# Reshaping a minibinder against cysteine dioxygenase

The target is cysteine dioxygenase from Actinomycetes: MSPSVRVDLAEIVRDIAADVSRWRPLVRFDETERWYTRLAVADDYEVWLLGWLPGQRTGIHDHGGSAGAFAVAQGQVREDTVDQPWSEDLPGQRVTLSRTHLSTGVTRRFDGRHVHEVVNDGPVPAVTVHAYTPALDSMSRYRLESGILALTTSERAGDDW

The starting binder is: MESETEQARRRLYDAALELYGGNERIAERVVEGTLRYLEENDLYSIDDVEEILDQYERARRDQ

Predicted structure:
Amino acid sequence: MSPSVRVDLAEIVRDIAADVSRWRPLVRFDETERWYTRLAVADDYEVWLLGWLPGQRTGIHDHGGSAGAFAVAQGQVREDTVDQPWSEDLPGQRVTLSRTHLSTGVTRRFDGRHVHEVVNDGPVPAVTVHAYTPALDSMSRYRLESGILALTTSERAGDDW
Amino acid sequence: MESETEQARRRLYDAALELYGGNERIAERVVEGTLRYLEENDLYSIDDVEEILDQYERARRDQ
């Protein structure tokens, strides 16, 4: 029995990233912070376009329980992911990170527990496409000190990611 | 005579400046990132710099 139609966020971001006409006229870069804009809003997901000058980064963050995917449309980025198992219910827990370098055309998907940082550590500007289901409602940010992940802020959906 | 390192930096800056429409602040940020990338990856050869310059040119052409 075939399941009902399901949204595949990874396919969505891959297809957009691969179609230069969908993003190149829109993409911008900001000299002080990574640039972003929302490309689409649907009933149960949203899509964002990001521009990264070399050295720009997100900081370690979660997605408020939303699952997601992103694809590299131009350039390269590094993803540092907090290894599971990890729980904010166990303060003082030491964590490890897994580092992945992602070139143009690569797609990553993740569930609602994903905690990571994305960095343009490459030599040229990068462009990425991101999607989330459900649309982002909140985001927590963390810093890593001596192997321990510490919450620094919690933010609601809106203007300043 | 200017060193190869100084020549590479100038070439990268000129290319980055052209890529970003003369925006010096963005060009400086891009070159800073490129040089950090090269240093952190032990990429010091003239071929490594030429590859970066080719990437800059592809990005410019695609704009």
């Amino acid at each position: 029995m075939s399941p009902s139609v399901r949204v595949d966020l990874a396919e969505i971001v891959r297809d957009i990233a691969a179609d230069v006409s969908r993003w190149r006229p829109l993409v911008r870069f900001d000299e002080t912070e990574r640039w972003y804009t929302r490309l689409a809003v649907a009933d149960d997901y949203e899509v964002w376009l990001l521009g990264w000058l070399p050295g720009q980064r997100t900081g370690i963050h979660d997605h408020g329980g939303s699952a997601g995917a992103f694809a590299v449309a131009q350039g390269q980025v590094r993803e540092d992911t907090v290894d599971q198992p990890w729980s904010e219910d166990l303060p003082g827990q030491r964590v490890t990170l897994s580092r992945t370098h992602l070139s143009t055309g690569v797609t990553r998907r993740f569930d609602g527990r994903h905690v990571h940082e994305v960095v343009n550590d490459g030599p040229v500007p990068a462009v990425t496409v991101h999607a989330y289901t459900p649309a982002l409602d909140s985001m927590s940010r963390y810093r890593l000190e001596s192997g321990i992940l510490a919450l620094t802020t919690s933010e609601r959906a809106g203007d300043d990611w | 005579m200017e060193s190869e390192t100084e020549q590479a930096r100038r070439r990268l800056y000129d290319a980055a400046l052209e890529l970003y429409g003369g925006n010096e602040r963005i060009a400086e940020r891009v070159v800073e990132g490129t040089l950090r990338y090269l240093e952190e990856n032990d990429l010091y050869s003239i071929d490594d710099v030429e590859e970066i310059l080719d990437q800059y040119e592809r990005a410019r052409r695609d704009q």

All structures and binding effects here are computed, not measured, and may be mistaken.

## The binder's helices

The first step puts glutamine in place of Asp62, at the end of binder helix 3. The starting design has no reliable placement on the target, so the aspartate has no known partners. The variant is neither a better nor a poorer predicted binder. It too remains unplaced, and the start stays the working design.

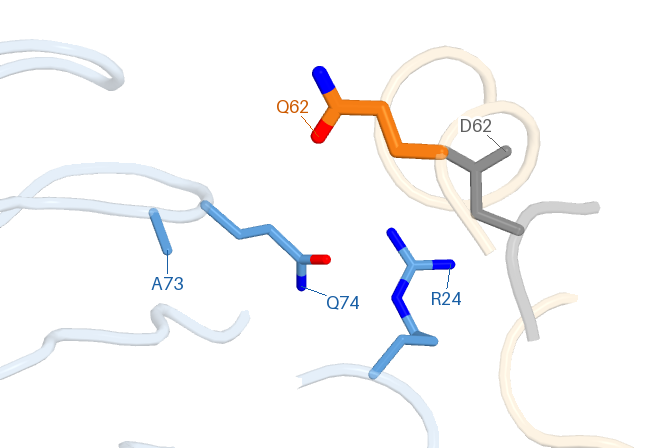
Glutamine (orange) in place of Asp62 (gray), with the target's Arg24, Ala73 and Gln74 (blue). Dashes in these pictures mark polar contacts in a single prediction; the description keeps to bonds found in a majority of the models.

Next, leucines go in place of Tyr37 in helix 2 and Tyr56 in helix 3, neither with established contacts. The result is a poorer predicted binder. With the pose still uncertain, the loss has no structural explanation.

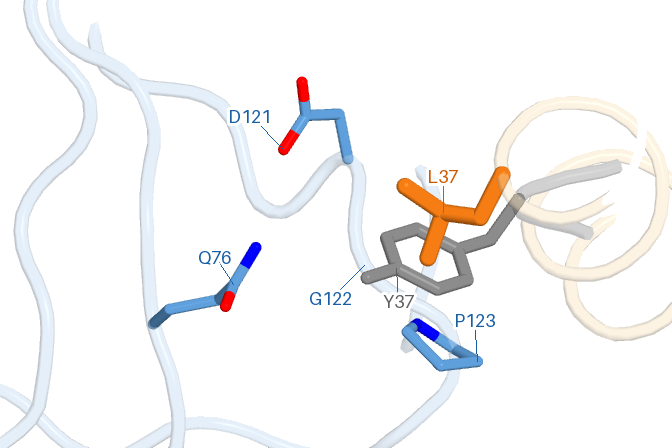
Leucine in place of Tyr37, with the target's Gln76, Asp121, Gly122 and Pro123.

Asparagine in place of Gln55 shortens a helix 3 side chain that has no assigned partner. This makes a poorer predicted binder, again unplaced. Asparagine's weaker preference for helices may contribute.

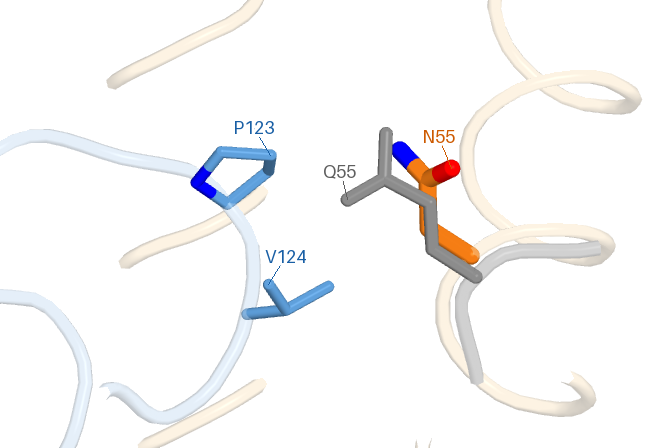
Asparagine in place of Gln55, with the target's Pro123 and Val124.

Phenylalanine in place of Tyr20 removes a hydroxyl from helix 1, where contacts are likewise unknown. It gives a better predicted binder and becomes the working design. A credible pose emerges, with the ring against the target's Phe29, Leu53 and Pro125. This greasy patch probably favors a bare ring, since burying a hydroxyl without a partner is costly.

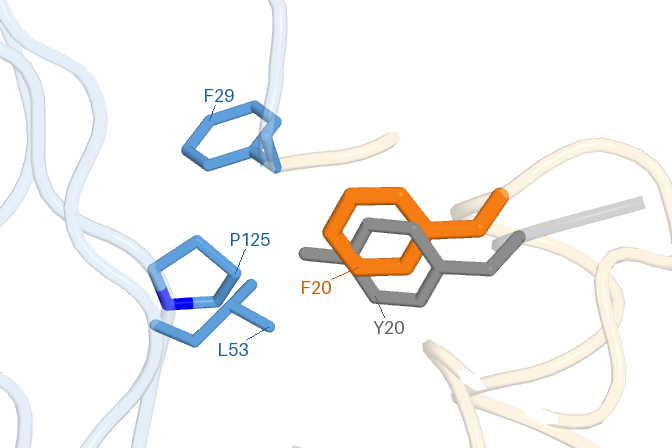
Phenylalanine in place of Tyr20, with the target's Phe29, Leu53 and Pro125.

## Helix 3 and the target's Pro123–Pro125 loop

Arginine goes in place of Glu4, which makes no lasting target contact, and methionine in place of Gln55, which rests on the target's Val124. The variant is an equally good predicted binder and is not kept. Arg4 stays clear of the target, while Met55 covers the same valine with no evident benefit.

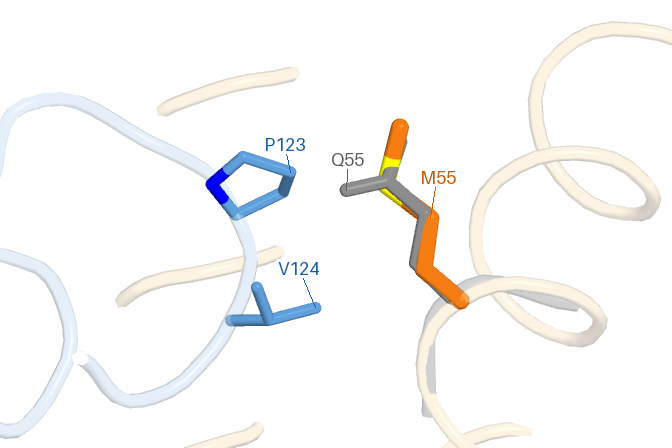
Methionine in place of Gln55, with the target's Pro123 and Val124.

The next step pairs lysine in place of Arg25, which forms a salt bridge with the target's Glu31, with leucine in place of Ala59, which grazes the target's Gln74. Out comes a far better predicted binder, and both changes enter the working design. Lys25 touches Glu31 without the salt bridge, while Leu59 settles against the target's Gln74 and Val124. Leucine plausibly fills space that alanine leaves empty, though this step cannot separate the two changes.

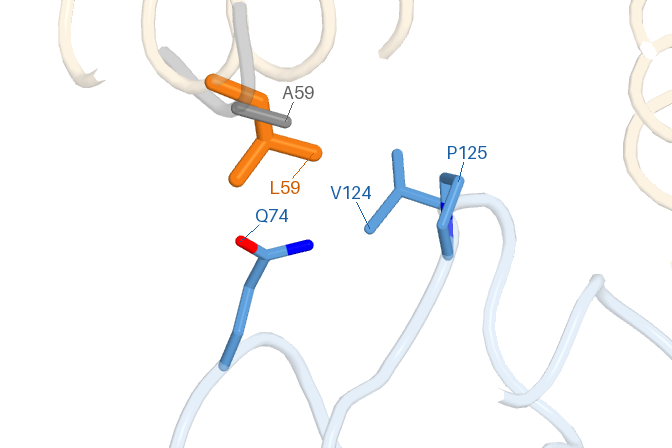
Leucine in place of Ala59, with the target's Gln74, Val124 and Pro125.

Methionine in place of Ile52 alters a helix 3 residue lying on the target's Pro123. This is a far poorer predicted binder. Met52 still reaches the proline, but the binder's Leu19 loses the target's Pro125, and its Val30 loses the target's Leu53 and Pro54. The longer, unbranched chain may disturb how the helices sit together.

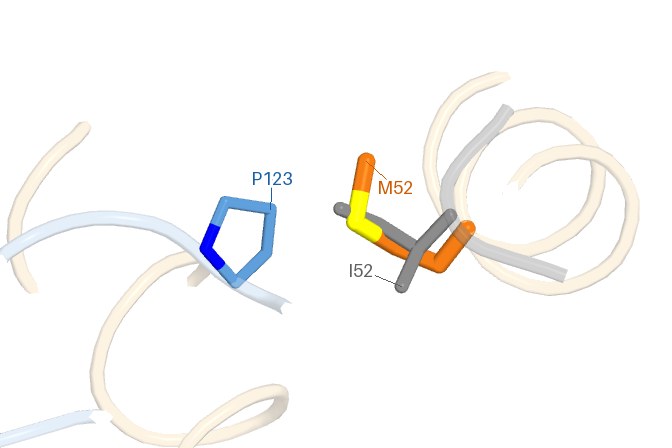
Methionine in place of Ile52, with the target's Pro123.

Now valine goes in place of Tyr37, which lies over the target's Gly122 and Pro123, and lysine in place of Leu59, the partner of the target's Gln74 and Val124. The pair yields a far poorer predicted binder, with no dependable pose. Either losing the broad ring or bringing charge beside the target's valine could be responsible.

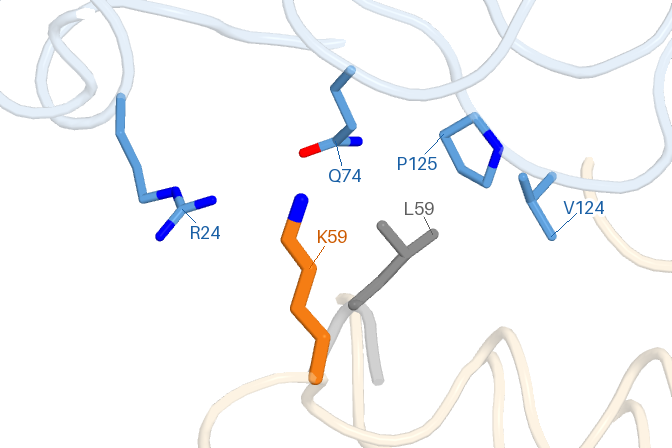
Lysine in place of Leu59, overlaid on the earlier pose, with the target's Arg24, Gln74, Val124 and Pro125.

## Around the target's Phe29, Glu31 and Val124

Leucine in place of Phe20 comes with phenylalanine in place of Tyr37. In this model Phe20 touches the target's Phe29 and Pro125, and Tyr37 its Gly122 and Pro123. The variant is a much poorer predicted binder. Leu20 keeps only Phe29, while Phe37 retains the tyrosine's partners and adds the target's Asp121. Other contacts come and go, but the smaller side chain at 20 is a reasonable, unproven suspect.

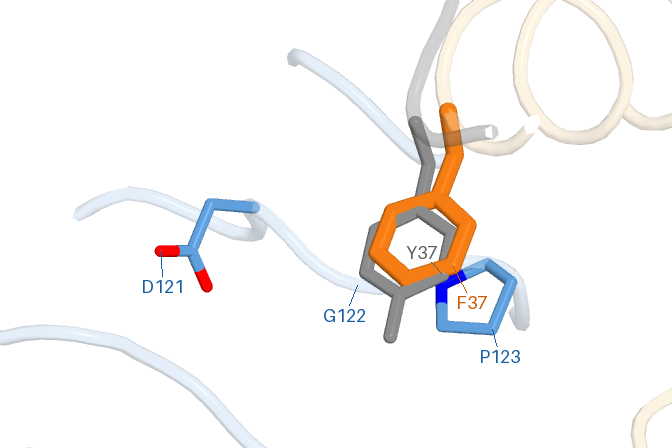
Phenylalanine in place of Tyr37, with the target's Asp121, Gly122 and Pro123.

Asparagine goes in place of Arg29, a helix 2 residue that leans on the target's Glu31 and Leu53 and hydrogen bonds to the backbone of its Glu31 and Pro54. A far poorer predicted binder results. Asn29 keeps everything except the bond to Pro54, though that loss need not be the cause.

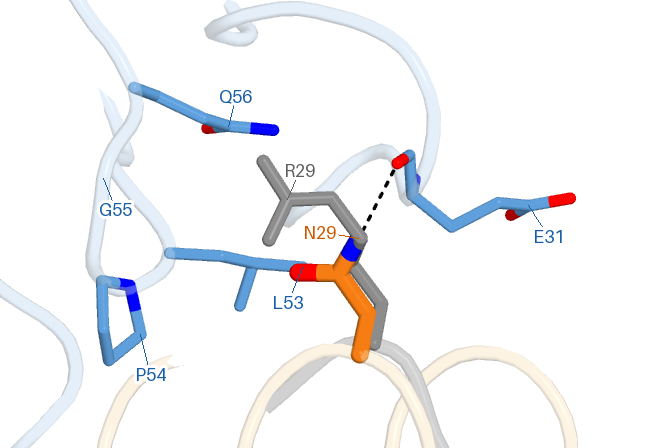
Asparagine in place of Arg29, with the target's Glu31, Leu53, Pro54, Gly55 and Gln56.

Valine in place of Leu59 shrinks the side chain against the target's Gln74 and Val124. The design becomes a poorer predicted binder. Val59 meets both partners, but the binder's Gln55 slips off Val124. This lone change supports a role for leucine, which probably fills the site better and suits a helix more than valine does.

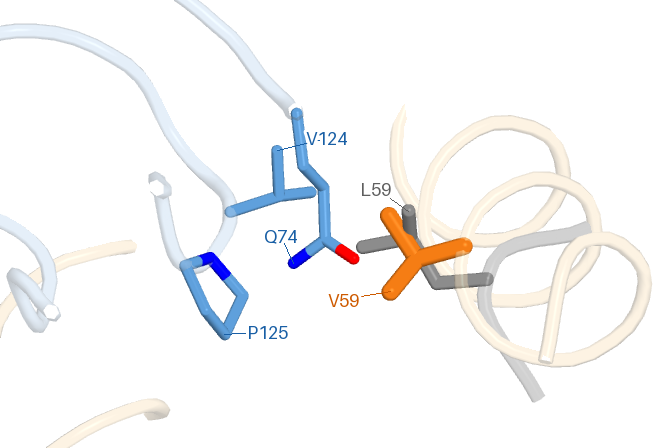
Valine in place of Leu59, with the target's Gln74, Val124 and Pro125.

Isoleucine in place of Phe20 replaces the ring touching the target's Phe29 and Pro125. It makes a poorer predicted binder. Like leucine, it holds Phe29 but misses Pro125, and the binder's Val30 leaves the target's Leu53 and Pro54. Being hydrophobic seems insufficient here: spanning the patch apparently takes a ring.

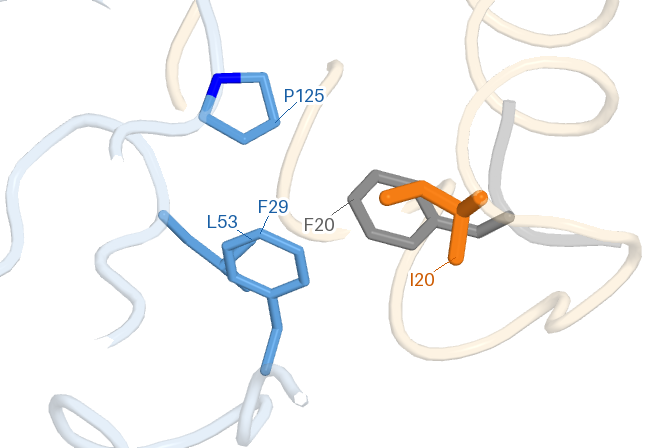
Isoleucine in place of Phe20, with the target's Phe29, Leu53 and Pro125.

Serine in place of Arg29 swaps out the long side chain that reaches the target's Glu31, Leu53 and Pro54. The variant is a comparable predicted binder, and arginine stays. Ser29 keeps only its contact and backbone hydrogen bond with Glu31. Since serine also gives up Pro54, that bond looks dispensable, and the contacts leave asparagine's large penalty unexplained.

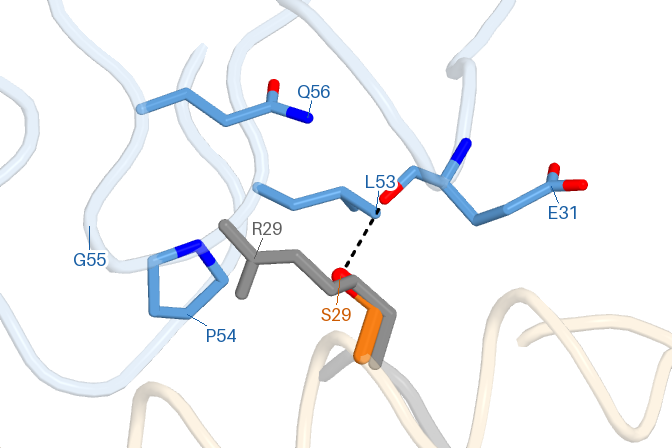
Serine in place of Arg29, with the target's Glu31, Leu53, Pro54, Gly55 and Gln56.

Valine in place of Ile52, on the target's Pro123, joins lysine in place of Leu59, on its Gln74 and Val124. Together they make a far poorer predicted binder. Both keep their partners, so contacts alone do not explain it. Charge at 59 may be unwelcome, but lysine is not tested by itself.

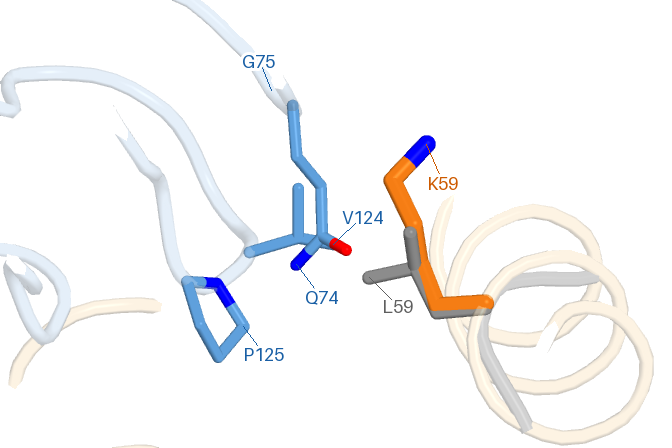
Lysine in place of Leu59, with the target's Gln74, Gly75, Val124 and Pro125.

## The target's Leu53, Pro54 and Arg24

Alanine goes in place of Val30, which presses on the target's Leu53, Pro54 and Pro125, and glutamate in place of Asp62, which has a backbone hydrogen bond with the target's Arg24. This is a better predicted binder, and both changes join the working design. Ala30 only brushes Leu53 and Pro54, Glu62 forms a salt bridge with Arg24, and the binder's Tyr56 gains the target's Pro125. Glutamate's extra reach could help, as could the room alanine frees.

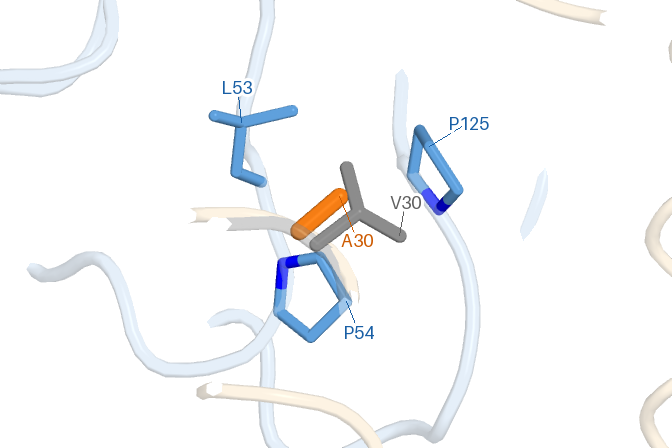
Alanine in place of Val30, with the target's Leu53, Pro54 and Pro125.

Valine then goes in place of Ala30, which skims the target's Leu53 and Pro54, and glutamine in place of Glu62, the salt bridge partner of its Arg24. The outcome is a poorer predicted binder. Val30 makes fuller contact, yet the binder's Phe20 loses Leu53 and its Tyr56 loses the target's Pro125. Gln62 hydrogen bonds to Arg24 without pairing charges. Crowding, lost charge or both may be at work.

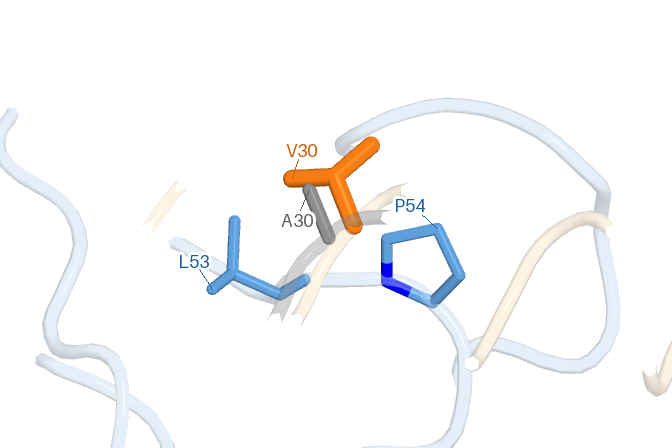
Valine in place of Ala30, with the target's Leu53 and Pro54.

Alanine in place of Ile26, which sits against the target's Phe29 and Leu53, accompanies methionine in place of Ile52, on its Pro123. The variant is a far poorer predicted binder, and it shifts on the target. Ala26 touches the target's Glu31 instead, Met52 adds its Val124, and the binder's Arg29 loses its bond to the target's Pro54. Methionine was already costly alone, so alanine's share is unclear.

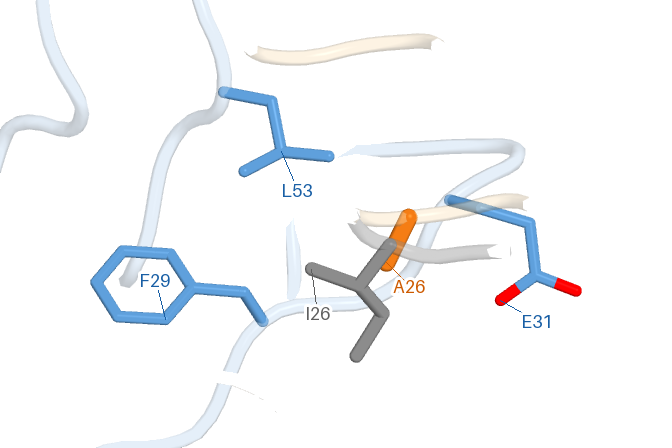
Alanine in place of Ile26, with the target's Phe29, Glu31 and Leu53.

Lysine goes in place of Phe20, amid the target's Phe29, Leu53 and Pro125, and isoleucine in place of Leu59, beside its Gln74 and Val124. This gives a much poorer predicted binder with no trustworthy placement. Charge on the greasy patch is a likely problem, though isoleucine's valine-like branching may also hurt.

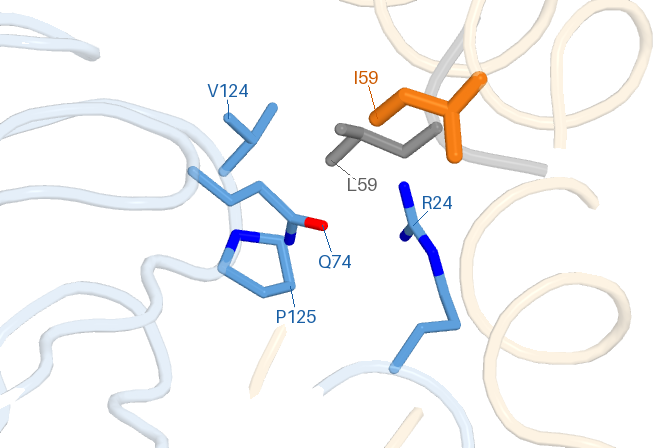
Isoleucine in place of Leu59, overlaid on the earlier pose, with the target's Arg24, Gln74, Val124 and Pro125.

## What the target wants

The best design carries Phe20, Lys25, Ala30, Leu59 and Glu62. It has a confidently modelled interface and is a far better predicted binder than the start: MESETEQARRRLYDAALELFGGNEKIAERAVEGTLRYLEENDLYSIDDVEEILDQYERLRREQ

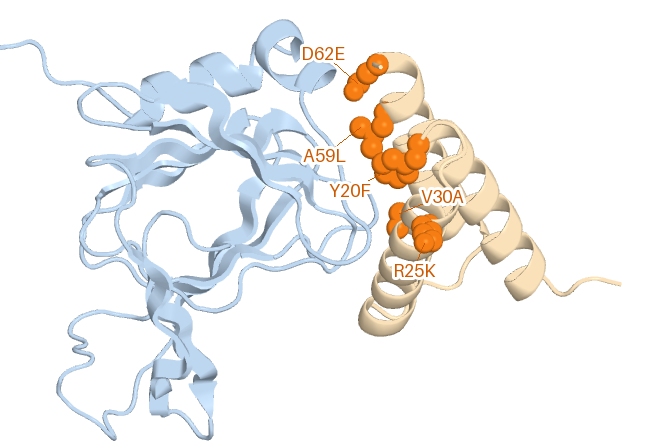
The final complex, with the target pale blue, the binder pale orange and side chains that differ from the start as orange spheres.

The predictions favor snug nonpolar coverage of two adjoining surfaces. On the target's Phe29, Leu53 and Pro125, they favor a bare aromatic ring at binder position 20, flanked by the binder's Leu19 and Ile26. Along the target's Gly122–Val124 loop, they favor isoleucine at 52 and leucine at 59. The binder's Tyr37, Gln55 and Tyr56 also line this stretch, and its Thr34 hydrogen bonds to the backbone of the target's Pro123.

Alanine at 30 and glutamate at 62, facing the target's Arg24, are favored as a pair. The binder's Lys25 and Arg29 border the target's Glu31, though serine serves about as well at 29.

The predictions argue against tyrosine or isoleucine at 20, methionine at 52, valine at 59 and asparagine at 29. Lysine at 20 or 59 also looks risky, although it appears only alongside other changes.